# A helical minibinder against a DUF86 protein

The starting design was a 65-residue minibinder that laid two helices against a largely helical face of its target, a DUF86 domain-containing protein from Candidatus Magasanikbacteria.

Target sequence: MKKVRMVSVLLQDILVSCELIYDYINGLDYKDFLGSIKAQDCVNRRIEIIGEIVKSLPTMLRTEHPEIPWKSISGMRDILIHEYYHVDLALSWNVCQVEIPKLERLIKKIQKKIDSDNK

Starting design: MSKLTEKEIKYKIKKPLAEIGLKIIEAITILNEEIEKNGDDKELKEMVEELEKIHTEILDIVFAL

A model of the two together, with the target as the first chain:
């Protein structure tokens, strides 16, 4: 229905943002990331977008998938608001290196199930 | 002053947790390189999965602050 297709689009938008993050940090280590304002800005924007998308997802979806840390994911967008710039960059890197790949795998499983149930 | 604002306390907690996260990333990177060399090593993959769980738990604390 319209709700299911809207959810599927939102999940796909999360996956697109994950792929873009991979492109932005490709070939960089942490020291490279700290030295690249471009990579920092691009990554942080995508993290913010992911957090906004998660807030738009239906509560039922979040209840059905407690294995995903929904509150922490939506909280990731707050990284840029803090006064402590260097800690924020470390957190962005932490998110990119472990949490984004983990999130991508979990979102793919959800998307696959939604696509299967709609056929 | 012995009293810190809520924001100052949160920063003092977030910094070392972020640094622990970076060290976990180092360990995961080494394990993934060994998995790539050795193929389907179940024990190494299980270590990566456990470290990823720990990393997420640390960041859950950070983002709840």

Binder helix 1 ran from Y11, against target Y84 and V87, past L22, against target Y30 and W93, to I25, against target N94, Q97 and V98. On helix 2, binder E52 formed a salt bridge with target R105, H55 and T56 hydrogen-bonded to target E99, and F63 rested on target S72, G75, M76, I79 and V95.

All structures, and all judgments of whether binding rose, fell or held, were computed rather than measured. Each trial altered the best design so far, called the parent sequence.

## Around target N94 and along the helices

Trial 1 introduced G21L/I25T, and the complex was predicted to be tighter than that of the parent sequence. Binder G21 had scarcely reached target N94, whereas leucine packed against it. Binder T25 kept isoleucine's packing on target Q97 and V98 and added a hydrogen bond to N94, although binder A18, L22 and H55 lost theirs. Either the added bulk or the hydroxyl may have helped, and both changes were carried forward.

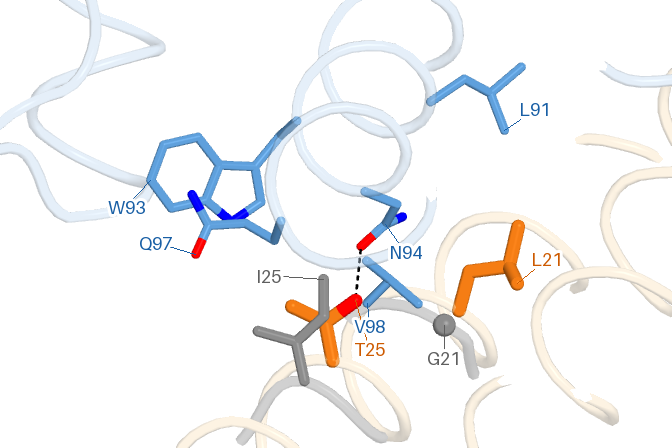
G21L/I25T beside target N94, Q97 and V98, with old side chains gray, new ones orange and target residues blue. Each close-up shows one of several predicted models, with close polar atoms joined by dashes; a bond that most other predictions lack is treated as absent in the text.

Trial 2 tested L21Y/L22H/H55W/D60E, which was modelled as a much weaker binder. In the parent sequence, binder L21, L22 and H55 all packed on target N94, and D60 hydrogen-bonded to target S72. The variant had no reliable placement, so its contacts could not be read. Three new rings around one asparagine may have crowded it.

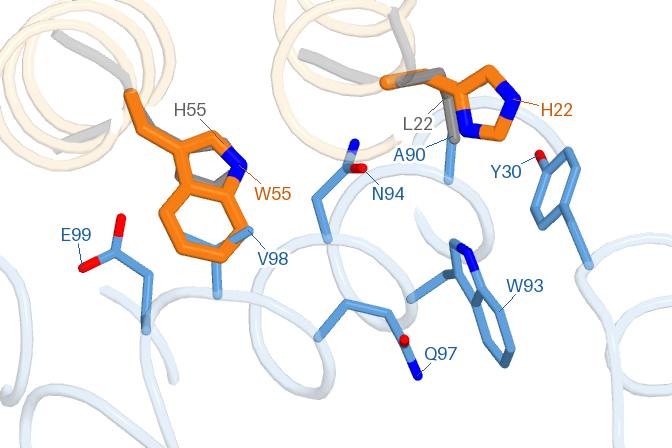
L22H and H55W, overlaid on the parent pose near target Y30, N94 and E99.

In trial 3, Y11I/F63Y made the binder far less sticky in the prediction. Binder position 11 traded target V87 for Y84, while Y63 touched the same residues as phenylalanine had: target S72, G75, M76 and I79. A hydroxyl may be unwelcome on that mostly nonpolar patch, but the contacts did not explain so large a loss.

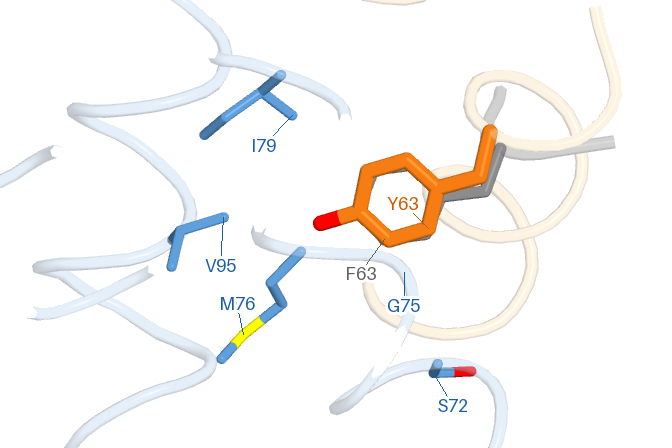
F63Y beside target S72, G75, M76 and I79.

Trial 4 made the single change L21R, and the predicted complex was far weaker. Where binder leucine had packed on target N94, arginine left no dependable pose. A long, charged side chain was probably hard to accommodate between the two proteins.

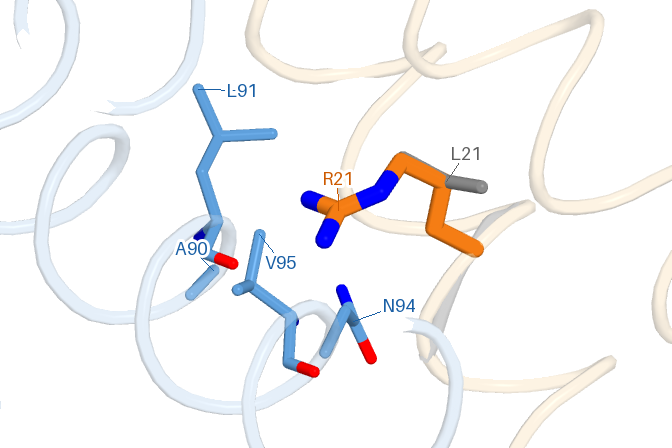
L21R, overlaid on the parent pose near target A90, L91 and N94.

Trial 5 tested L22M, which appeared in the model to be a stronger binder. Methionine kept leucine's packing on target Y30 and N94 and exchanged target A90 for W93, while binder A18 lost touch with target L91. A flexible, sulfur-containing chain often fits well against aromatic rings, which may explain the gain. M22 joined the parent sequence.

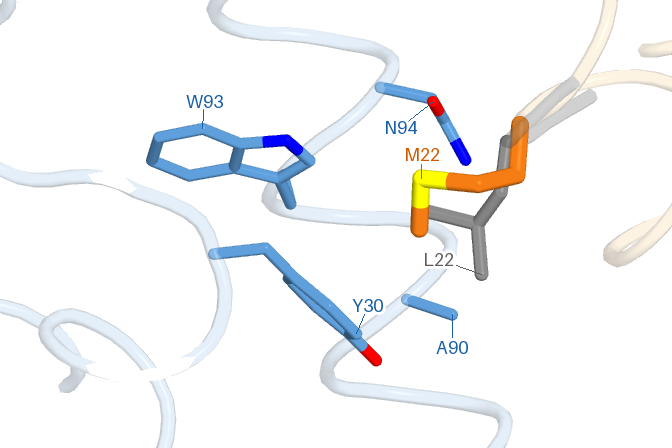
L22M among target Y30, A90, W93 and N94.

In trial 6, T25G/H55V sharply reduced the computed stickiness. Binder G25 only grazed the target, giving up threonine's hydrogen bond to target N94 and its packing on Q97 and V98. Binder V55 retained target V98 but lost histidine's packing on N94 and hydrogen bond to E99. Small gains nearby apparently could not offset this thinning of the central interface.

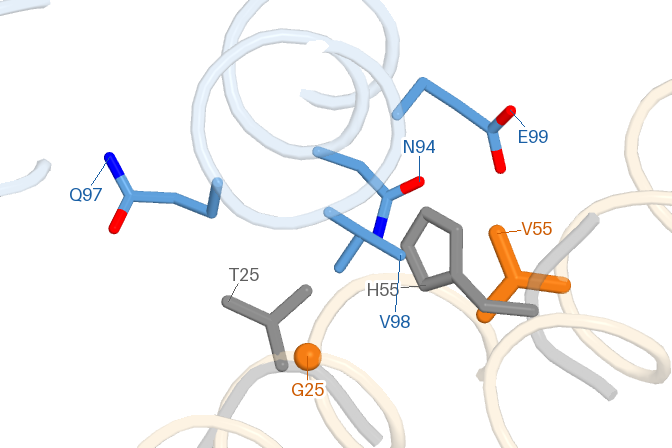
T25G/H55V facing target N94, Q97, V98 and E99.

Trial 7 combined E8D/K15H/M22F/L59S, and the complex was predicted to be much less stable. Binder E8 had been marginal, but K15 had packed on target V87, M22 on target Y30, W93 and N94, and L59 on target E99. No trustworthy pose emerged. The rigid ring at 22 and the small polar serine at 59 were plausible causes, though neither was isolated.

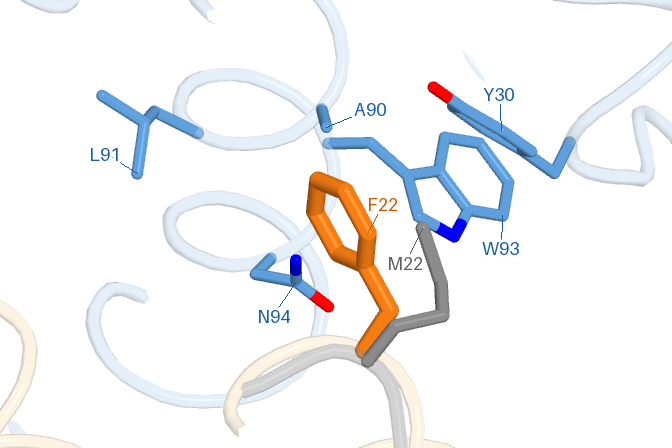
M22F, overlaid on the parent pose near target Y30, W93 and N94.

## Helix 2 and the rim of the interface

Trial 8 tested I20V/K53D/E57G/F63V, which was modelled as a stronger binder. Binder positions 20 and 57 had no consistent target contact before or after. Binder K53 had lain near target K102, a like charge, and aspartate formed a salt bridge there. Binder V63 kept target S72, G75 and I79 but gave up M76. The charge reversal offered the simplest explanation, although it was not tested alone. All four changes were kept.

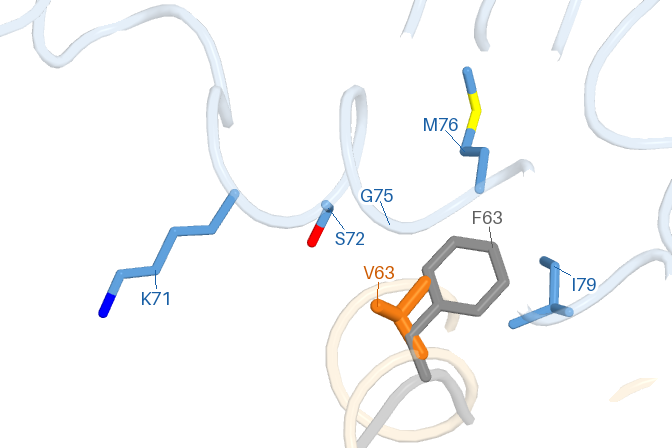
F63V beside target S72, G75, M76 and I79.

In trial 9, Y11L/V62F left the binder far less sticky by prediction. Binder Y11 had packed on target Y84 and V87, and V62 on target L91. The variant settled on a different surface, with L11 against target D23 and Y24, and F62 against target V16, E19 and L20. The move suggested that the original site no longer fitted well.

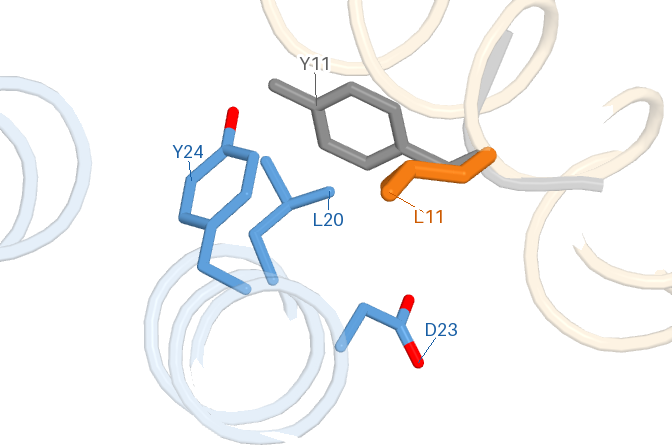
Y11L near target L20, D23 and Y24, with the parent binder overlaid on the variant's pose.

Trial 10 introduced K14V/E52D/V62I/V63T, and the computed complex was much weaker. Binder V14 lost lysine's salt bridge to target D88 and most of its contact with V87 and L91. Binder D52 still paired with target R105 but no longer packed on V98 and K102. Binder I62 stayed on target L91, while T63 gained a hydrogen bond to target S72 and lost G75. The shorter chains at 14 and 52 may have sacrificed useful packing.

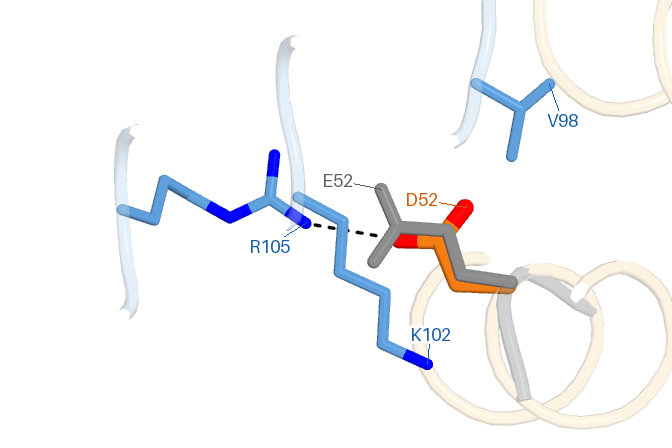
E52D beside target V98, K102 and R105.

Trial 11 tested L21Y/H55N, which appeared in the model to bind far more weakly. Binder L21 had packed on target N94, and H55 had spanned target N94, V98 and E99. The variant could not be placed with confidence. As in trial 2, tyrosine at 21 accompanied the loss of H55, so their effects could not be separated.

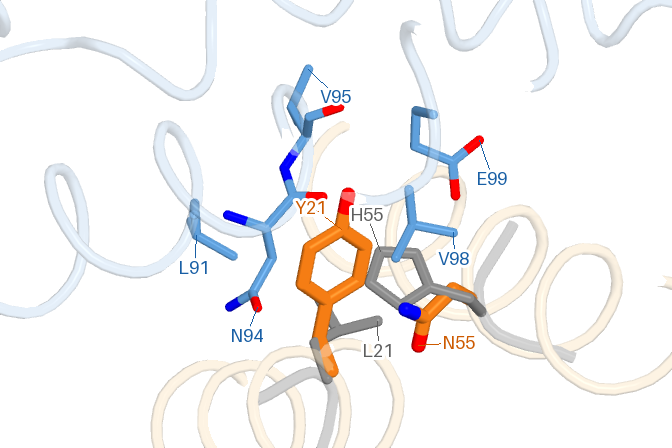
L21Y/H55N, overlaid on the parent pose near target N94, V98 and E99.

In trial 12, K7M/E52L/L59F/V63I greatly lowered the predicted stickiness. The changes removed salt bridges from binder K7 to target E83 and from binder E52 to target R105, and enlarged L59, which had packed on target M76, V95 and E99. The binder relocated, with L52 on target R5 and V9, F59 on target Q12, L15 and V16, and M7 and I63 hardly engaged. Lost charge pairing or crowding may have displaced it.

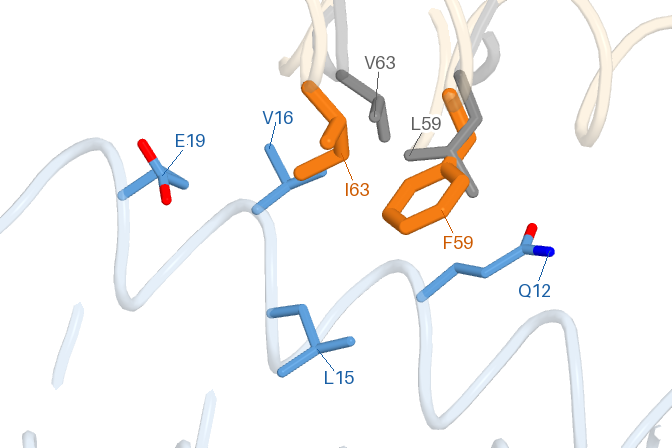
L59F and V63I near target Q12, L15, V16 and E19, with the parent binder overlaid on the variant's pose.

## The helix ends near target S72 and V87

Trial 13 introduced Y11I/D60N, and the complex was predicted to be weaker. Binder N60 preserved the hydrogen bond to target S72, but I11 lost tyrosine's packing on target Y84 and V87. Binder K7 also lost its salt bridge to target E83, and K15 its contact with target V87. The tyrosine ring may have steadied this end of helix 1.

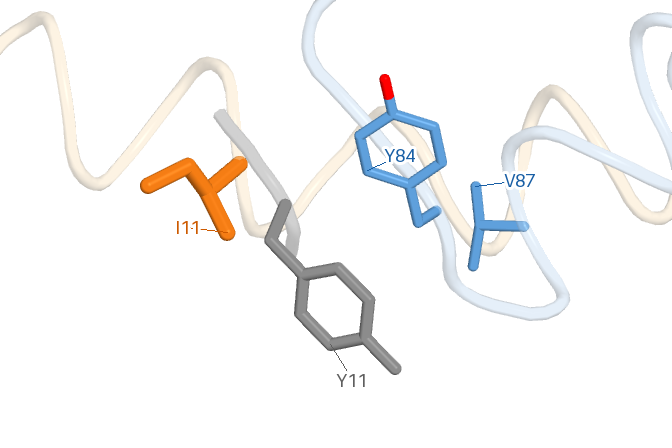
Y11I beside target Y84 and V87.

Trial 14 tested P16E/V63I, which was modelled as a stronger binder. Binder position 16 made no lasting target contact in either form, and I63 kept target S72 and G75 while losing I79, so the contacts did not explain the gain. Proline lacks the backbone NH needed for helical hydrogen bonding, and removing it may have stabilized helix 1. Both changes were carried forward.

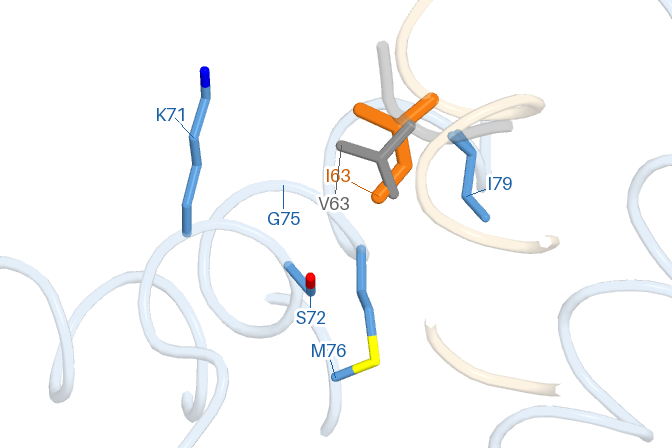
V63I beside target S72, G75 and I79.

In trial 15, K14Y/E52Y made the binder much less sticky in the computation. Binder Y14 kept lysine's packing on target V87 and L91 and added a hydrogen bond to D88. Binder Y52 still packed on target V98 and K102 but lost the salt bridge to R105. Binder K15 and L21 also lost their packing on target V87 and N94, respectively, suggesting that the rings disturbed the wider fit.

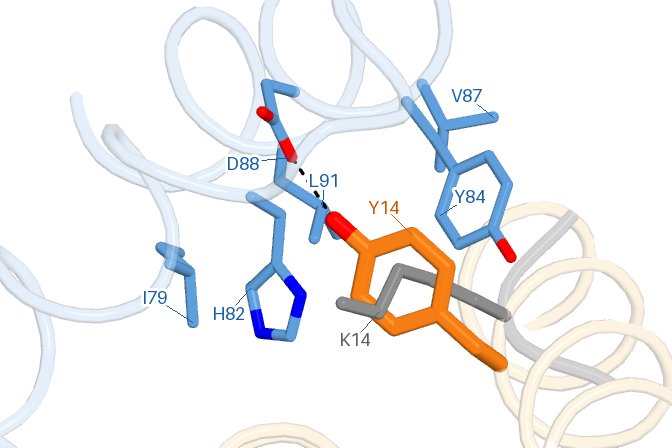
K14Y beside target V87, D88 and L91.

Trial 16 introduced E49I/I63M, and the complex was predicted to be about as tight as that of the parent sequence. Binder position 49 only brushed target R105 in either form. Binder M63 added target M76 and I79 to S72 and G75, but the broader contact brought no evident benefit, and the changes were not kept.

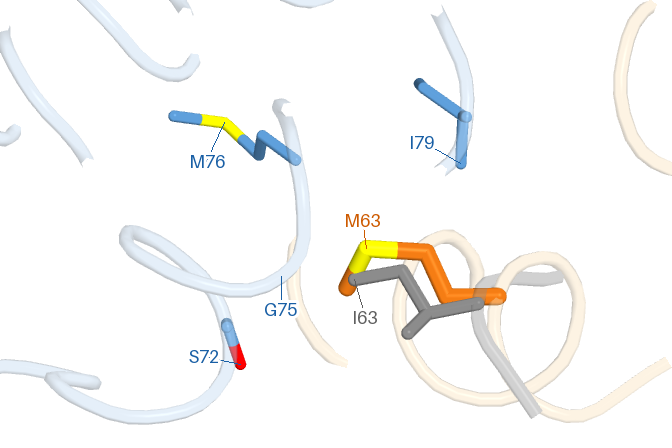
I63M beside target S72, G75, M76 and I79.

## What the target wants from a binder

The best design came from trial 14. It carried P16E/I20V/G21L/L22M/I25T/K53D/E57G/F63I and was predicted to bind far better than the start, with a confidently modelled interface.

Final design: MSKLTEKEIKYKIKKELAEVLMKITEAITILNEEIEKNGDDKELKEMVEELEDIHTGILDIVIAL

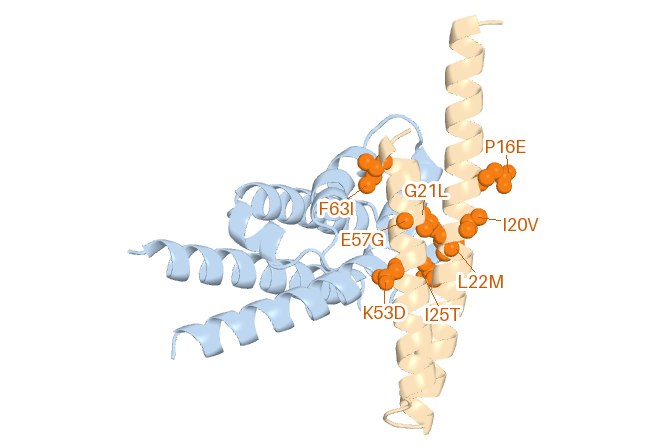
The final complex, with the target pale blue, the binder pale orange and side chains that differ from the start as orange spheres.

The predictions favored a close fit around target N94, with leucine at binder position 21, methionine at 22 reaching target Y30 and W93, and threonine at 25 supplying a hydrogen bond. Binder H55 and T56 provided polar partners for target E99, while acidic E52 and D53 met target R105 and K102. Binder Y11, K14, L59 and V62 supplied packing on either side. Position 63 accepted several nonpolar side chains.

The predictions argued most directly against arginine at binder position 21. With less certainty, because the changes came in groups, they disfavored new aromatic rings at 21, 22, 59 or 62, hydroxyl-bearing residues at 63, and replacing Y11, K14, E52 or H55.